Scientist: The target is the ribosomal silencing factor RsfS, from the Bacteroidota/Chlorobiota group.

Its sequence is: MLASFCAKITEEKLAHEVLILNLTEIEVSPSDYFVICSCDSDVQIAAVVDEIMFECRESDIKKPRVEGLKGGTWVILDFFDVVVHVMHKKARDFYKLEKLWGDAVFSKLSKSGRTITIKNDELKSLLM

The starting minibinder is: MRRRESFAERLLRFFQARAKRGLESEGRSREEIREARSALASVFRYLRRSGKSIIEHFIGLSVALPYQLSQ

Predicted structure:
């Protein structure tokens, strides 16, 4: 699955707060999935983006449309069905992107790399 | 093959759908819904013509969304 593939790469490059949003139940959504992650610097953001592009080439995955790389605080990798948001932690905290899509099904990766749906109190805390 | 819409274009459609749903839930008229969707489209055209970033598109469209959806 492309979304979990991208999410694993972001974690391998030490991004944090990595979330997978399933938007498939949302009427008129911009994609089927979002992957959202937080980085500590523009250098780390660039490294995450470069690693995703490298792994796509190695796996014969069509490269995404990349936007926002020059700005360095919020980069979009648009695979059409999946959109990856690589954000500086300050931008992540300020814009709170996940609240706008709070009706999505939220997931995270376990330490073993399995996708775990976020529910109940953890979800409420995330969307506060 | 037909060209796929950009993320910013899909974001506009998302905000327009949210505006419609929110206003319908308040019992607002079809004209009011059309006006809200048109306002979002006008903001999008301004942002696009001005060469604004994807972040600026997100912010501009969010501010133009009817108030009840900002909660």
């Amino acid at each position: 699955m492309l979304a979990s593939f991208c999410a694993k790469i972001t974690e391998e490059k030490l991004a944090h707060e990595v979330l997978i949003l399933n938007l498939t139940e949302i009427e008129v959504s911009p994609s089927d999935y979002f992957v959202i992650c937080s980085c500590d610097s523009d250098v780390q953001i660039a490294a995450v983006v470069d690693e995703i592009m490298f792994e796509c080439r190695e796996s014969d995955i069509k490269k995404p449309r990349v936007e926002g790389l020059k700005g360095g605080t919020w980069v979009i990798l648009d695979f059409f069905d999946v959109v990856v948001h690589v954000m500086h932690k300050k931008a992540r905290d300020f814009y709170k992107l996940e609240k706008l899509w709070g009706d999505a099904v939220f997931s995270k990766l376990s330490k073993s790399g399995r996708t775990i749906t976020i529910k109940n109190d953890e979800l409420k805390s995330l969307l506060m | 093959m037909r060209r796929r819409e950009s993320f910013a274009e899909r974001l506009l459609r998302f905000f327009q759908a949210r505006a419609k749903r929110g206003l319908e839930s308040e019992g607002r008229s079809r004209e009011e819904i059309r006006e809200a969707r048109s306002a979002l489209a006008s903001v999008f055209r301004y942002l696009r013509r001005s060469g604004k970033s994807i972040i600026e598109h997100f912010i501009g469209l969010s501010v133009a969304l009817p108030y009840q959806l900002s909660q």

Colleague: All structures and binding outcomes here are computed, not measured.

Scientist: What do R4Y, E5D and F7Y do to the binder?

Colleague: Predicted affinity decreases sharply. In the opening loop, Y4 largely loses arginine's contact with target F80, and position 5 stays marginal. On helix 1, Y7 keeps phenylalanine's partners, adding target I76 and a hydrogen bond to H85. Burying a hydroxyl may be costly, but the edits aren't separable.

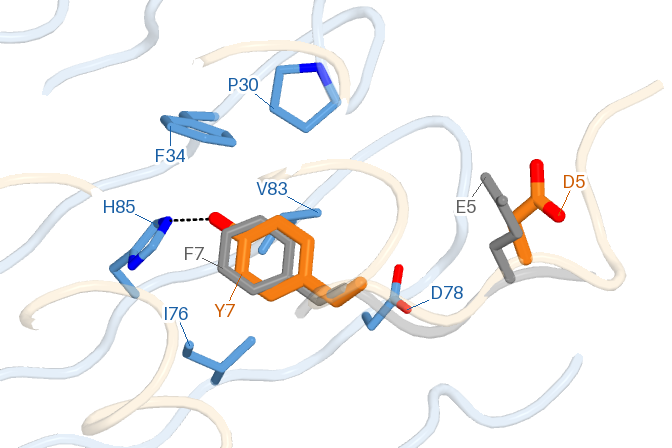
F7Y and E5D near target P30, V83 and H85, with old side chains gray, new ones orange and target residues blue. In every panel, a dashed line is a polar contact in that particular model; the description keeps to bonds found in a majority of the models.

Scientist: And R4H, F15M and A17V?

Colleague: Predicted affinity is about unchanged. H4 leaves target F80. On helix 1, M15 still meets target L100, while V17 touches E27 as well as V28. We keep the starting design as the baseline.

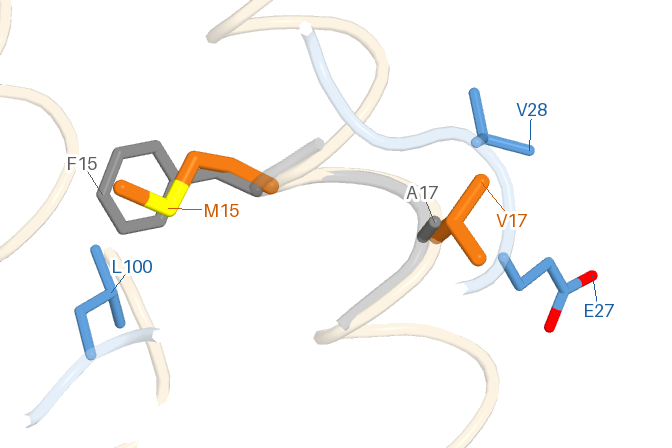
A17V and F15M with target E27, V28 and L100.

Scientist: What about E5V, F14W and F15Y?

Colleague: The calculation shows no clear preference, so none is kept. W14, on helix 1, retains phenylalanine's contacts with target P30, L100 and W101, suggesting room for a larger ring. V5 stays peripheral, Y15 only grazes L100, and binder R18 loses its hydrogen bond to that residue's backbone.

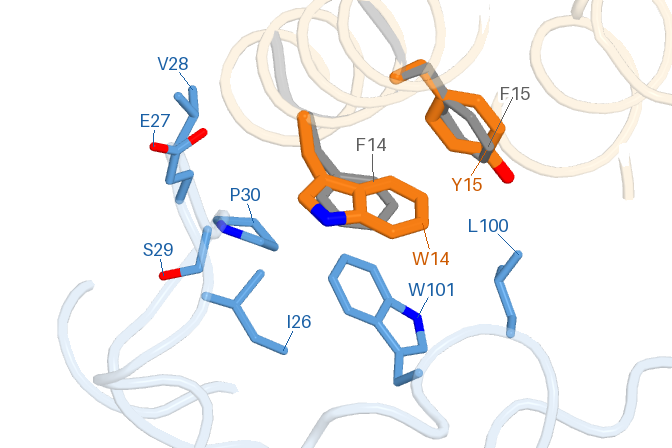
F14W and F15Y with target P30, L100 and W101.

Scientist: Next are S53P, I54A and I55P, where a loop enters helix 3.

Colleague: That is a predicted gain, and becomes the baseline. Serine had no stable partner, whereas P53 rests against target E67 and G68. Position 54 trades target I76 for a backbone hydrogen bond to E67, and position 55 keeps W74 while exchanging Y95 for I76. Proline suits the start of a helix, so these edits may together stiffen the junction.

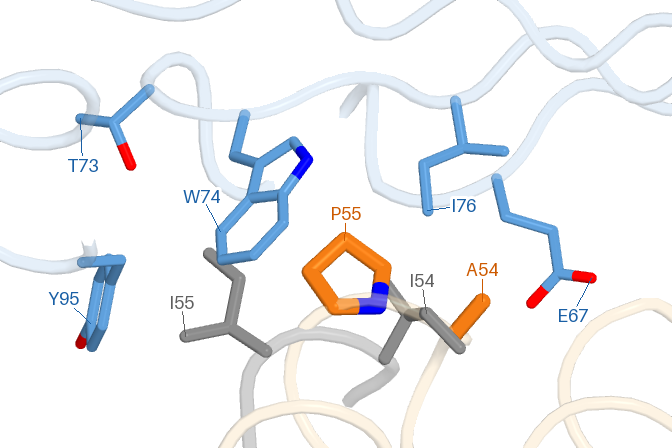
I55P and I54A with target E67, W74, I76 and Y95.

Scientist: How do F14W, F58I and V63P fare?

Colleague: They bring a large predicted loss, with no reliable placement on the target. F14 touched target P30 and W101, and F58, on helix 3, met W74, L97, L100 and W101. V63 had no stable contact, but proline inside that helix could disrupt it.

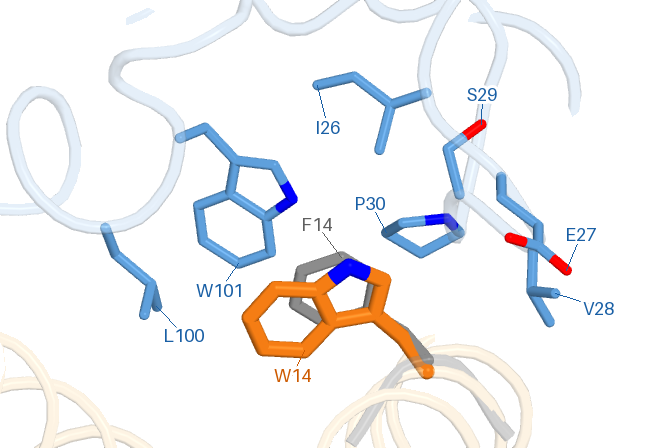
F14W with target P30, L100 and W101.

Scientist: Suppose the mutant has R3K, R10Q and F15M.

Colleague: It is strongly disfavored by the calculation, and its position is uncertain. R10, on helix 1, formed a salt bridge with target D78 and hydrogen bonds to the P30 and F80 backbones. Neutral glutamine cannot replace the bridge. That seems likelier to matter than loop edit R3K, which stays positive near target R65, or the previously tolerated F15M.

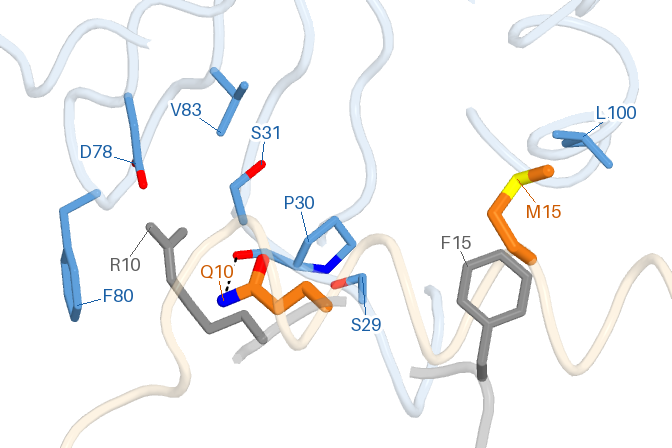
R10Q and F15M with target P30, D78, F80 and L100.

Scientist: What happens with R4K, R10N and F14I?

Colleague: Predicted affinity falls steeply, and no dependable complex emerges. Asparagine lacks R10's reach and charge, while isoleucine removes the flat ring that lay against target P30 and W101. Either could matter, as could changing R4 beside target F80.

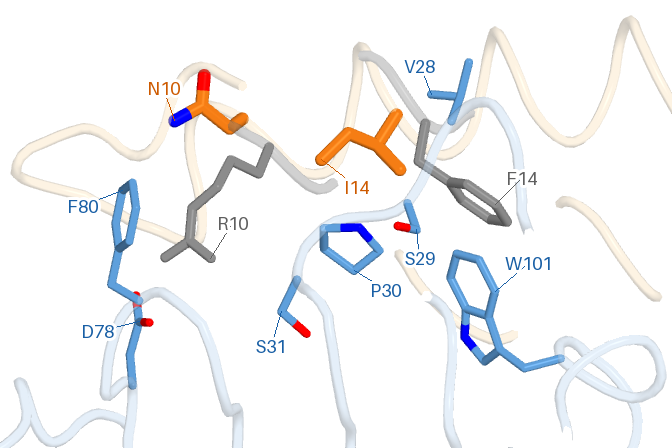
F14I and R10N with target P30, D78 and W101.

Scientist: And R4I, F7I and R13M?

Colleague: These are expected to hurt badly, leaving the binding mode unresolved. R4 touched target F80, and R13, on helix 1, only brushed V28. F7 filled a patch including target F34, I76 and V83. Isoleucine branches near the backbone and may fit poorly there, though nothing isolates it.

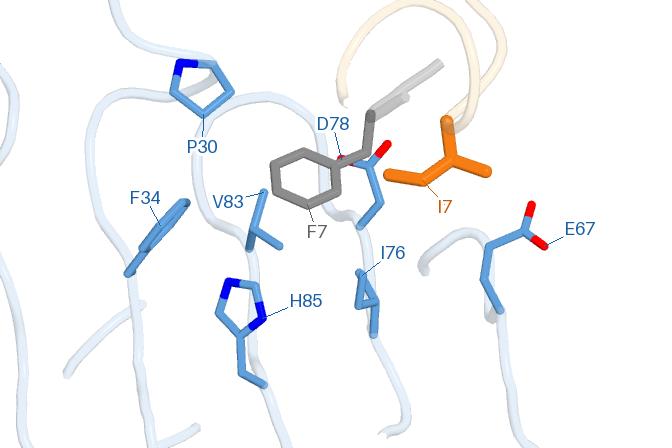
F7I with target F34, I76, V83 and H85.

Scientist: What about F15W and P55Y?

Colleague: Predicted affinity decreases. Y55 keeps proline's contacts with target W74 and I76 and adds hydrogen bonds to the E67 and W74 backbones. However, W15 scarcely reaches target L100, binder R18 loses its hydrogen bond there, and P53 leaves target G68. The bulkier rings may disturb the surrounding fit.

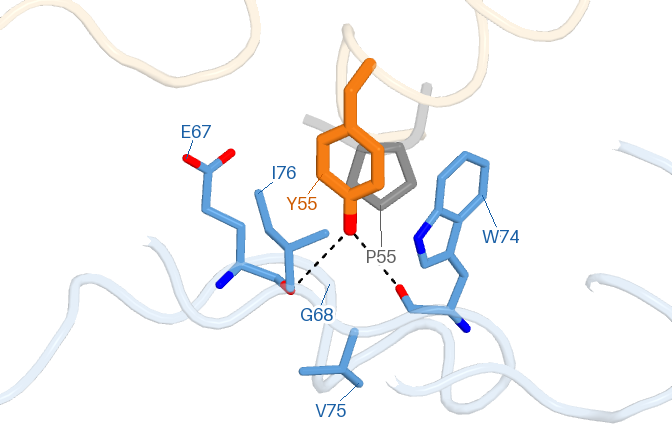
P55Y with target E67, W74 and I76.

Scientist: Take F7H, R10K and A17M, all on helix 1.

Colleague: The predicted loss is large, with no trustworthy placement. Lysine keeps the charge but lacks arginine's forked hydrogen-bonding head. Histidine makes position 7 more polar against a largely hydrophobic patch, and methionine adds bulk beside target V28. Their shares are unclear.

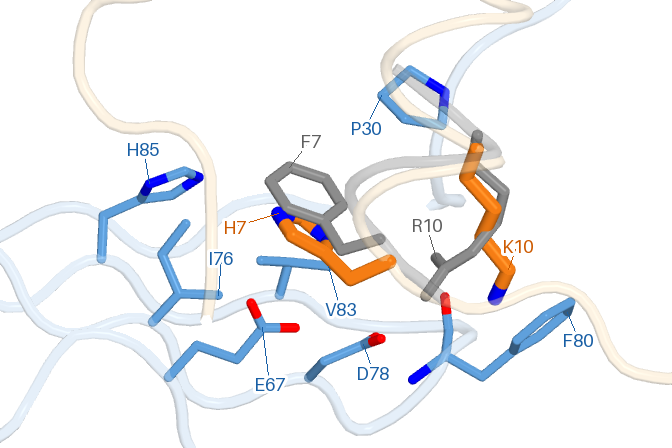
F7H and R10K, laid onto the baseline's pose, with target P30, D78, F80 and V83.

Scientist: How about F7L and F14W?

Colleague: The calculation favors this pair, and both enter the baseline. L7 covers less than phenylalanine did, keeping target I76 and V83, while W14 extends beyond P30 and W101 to V28 and L100. Binder F58 leaves L100 and reaches target F34, I76 and H85, which F7 had touched. The hydrophobic groups may fit better collectively, even though binder R18 loses its links to target L100 and D103.

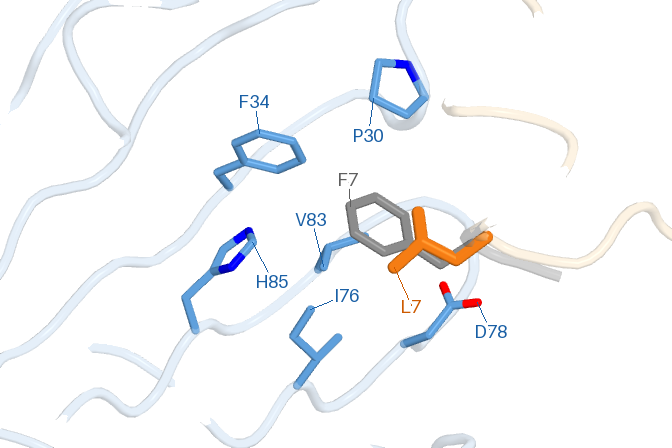
F7L with target F34, I76, V83 and H85.

Scientist: What do R4N, R13I and A17L give?

Colleague: A large predicted loss, without a well-defined complex. R4 lay against target F80, and both R13 and A17 against V28. Asparagine may be too short, or the branched replacements may crowd that target loop, but no new contacts can confirm either.

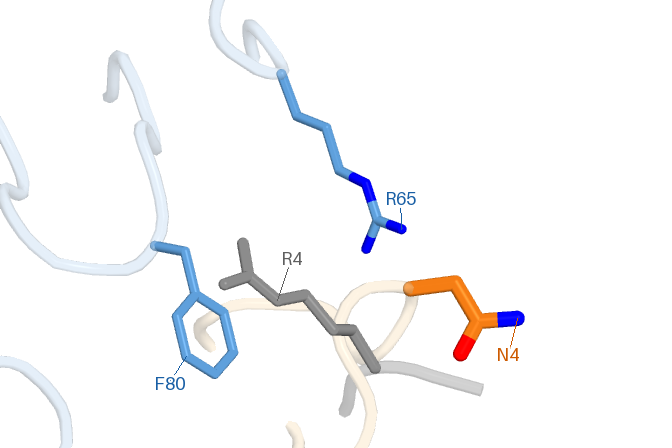
R4N with target R65 and F80.

Scientist: And F15L, P53A and F58Y?

Colleague: Predicted affinity drops sharply, and the binder shifts. Y58 abandons the hydrophobic patch around target W74 and L97 and hydrogen-bonds to E67, perhaps drawn by its hydroxyl. A53 only skims E67, binder A54 loses its bond there, and L15 has no lasting partner.

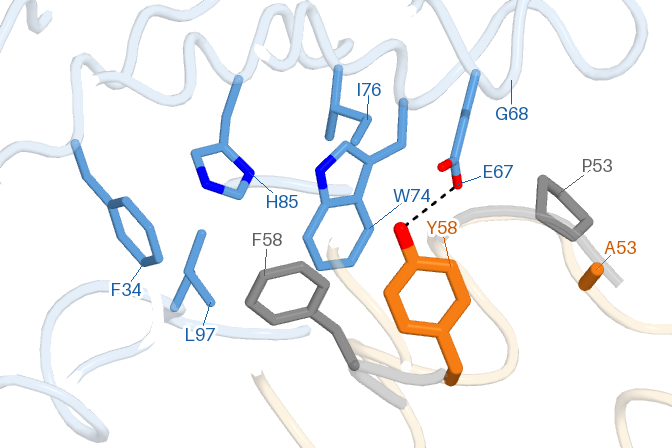
F58Y and P53A with target E67, G68, W74 and L97.

Scientist: What about L7Q, R10Y and P55K?

Colleague: They are strongly disfavored, and the prediction cannot settle on a placement. Polar glutamine replaces leucine against target I76 and V83, tyrosine cannot form the D78 salt bridge, and flexible, charged lysine replaces proline against W74. Any could contribute.

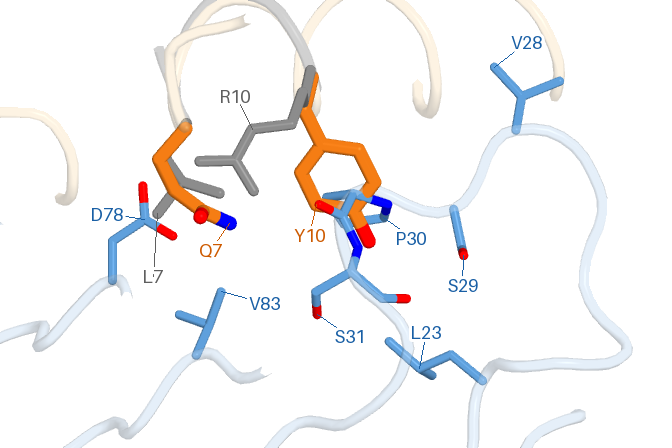
R10Y and L7Q, laid onto the baseline's pose, with target P30, D78 and V83.

Scientist: How does the mutant with E5L, Y46D and F58I fare?

Colleague: Predicted affinity increases, so all three join the baseline. The contacts don't explain why. L5 still only grazes target F80, position 46 on helix 2 remains without a stable partner, and I58 keeps just W74 and L97 of phenylalanine's neighbors. F14W and F58I now coexist, which casts suspicion on V63P in the earlier mutant, although the background differs.

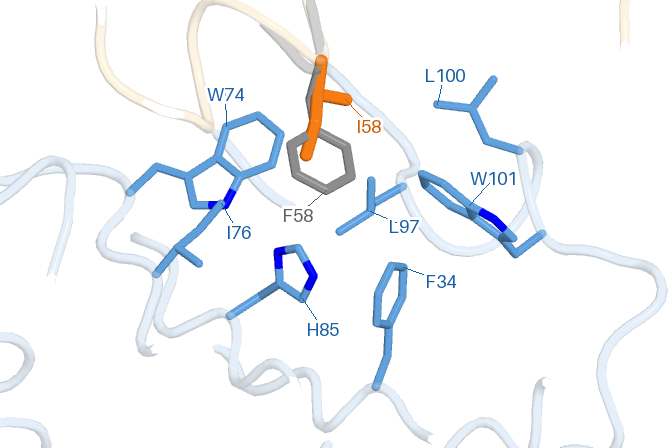
F58I with target W74, L97 and W101.

Scientist: Next, R4M and A17E?

Colleague: They are expected to hurt considerably. M4 keeps target F80 and E17 keeps V28, while binder R18 and R21 gain salt bridges to target D103 and E27. But binder L7 loses target D78, and P53 loses E67. A charge against hydrophobic V28 may be costly, as may losing arginine at position 4.

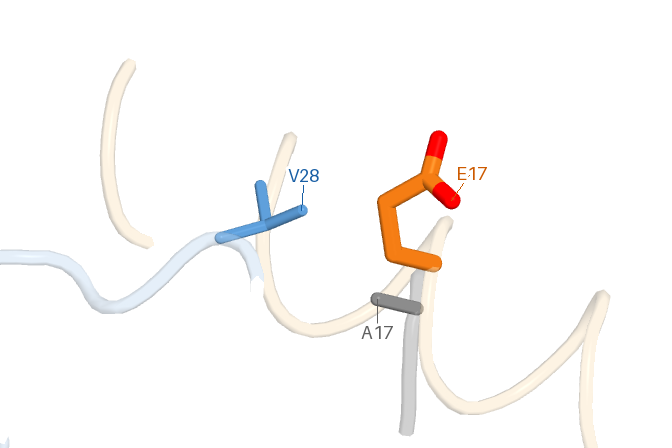
A17E with target V28.

Scientist: And S6T with A41G?

Colleague: Predicted affinity holds about level, so the baseline stays. Loop position 6 still only brushes target R65, and position 41 on helix 2 has no regular partner. Binder S62 gains target L100, while P53 loses E67.

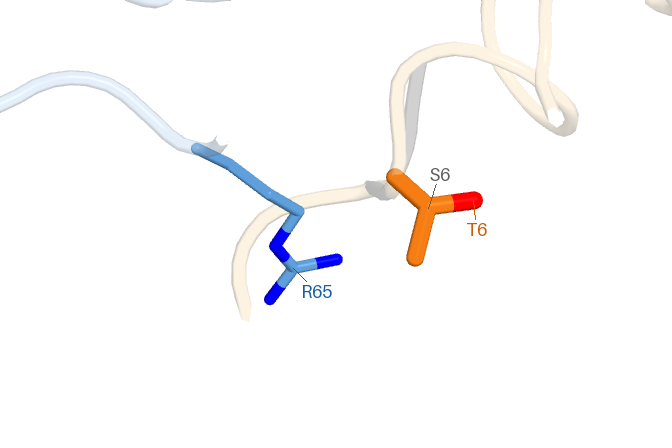
S6T with target R65.

Scientist: What do R4T, R10H and W14R do?

Colleague: The calculation strongly disfavors them and finds no convincing placement. Threonine shortens the side chain that reached target F80, histidine is unlikely to reproduce R10's polar network, and arginine puts a charge where tryptophan covered target V28, P30, L100 and W101.

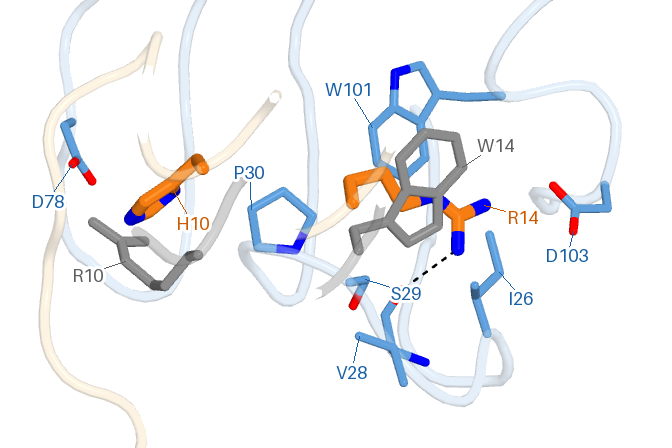
W14R and R10H with target V28, P30, D78 and W101.

Scientist: Which design comes out best overall?

Colleague: The one carrying E5L, F7L, F14W, Y46D, S53P, I54A, I55P and F58I. Its predicted affinity is far above the start's, with a confidently modelled interface.

Its sequence is: MRRRLSLAERLLRWFQARAKRGLESEGRSREEIREARSALASVFRDLRRSGKPAPEHIIGLSVALPYQLSQ

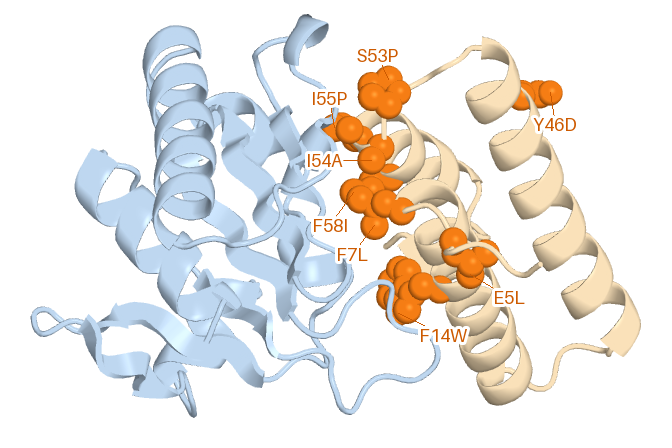
The final complex, with the target pale blue, the binder pale orange and changed side chains as orange spheres.

Scientist: So what does this target want from a binder?

Colleague: On helix 1, the predictions favor arginine at 10, linking target D78 to the P30 and F80 backbones. Every mutant replacing it loses its placement, though each carries other edits. Around it they favor leucine at 7 against target I76 and V83, leucine at 11 against P30 and W101, and tryptophan at 14 spanning V28, P30, L100 and W101. The binder also retains R4 by target F80, F15 by L100 and a small residue at 17 by V28.

Entering helix 3, they favor P53, A54 and P55, with the binder's backbone bonded to target E67, followed by hydrophobic I58 and I59 against target W74, Y95 and L97.

With edits made in groups, the cautions are inferences: avoid polar groups at 7 and 58, charges at 14 and 17, and proline deep in helix 3. Extra hydrogen bonds or salt bridges alone don't ensure a predicted gain.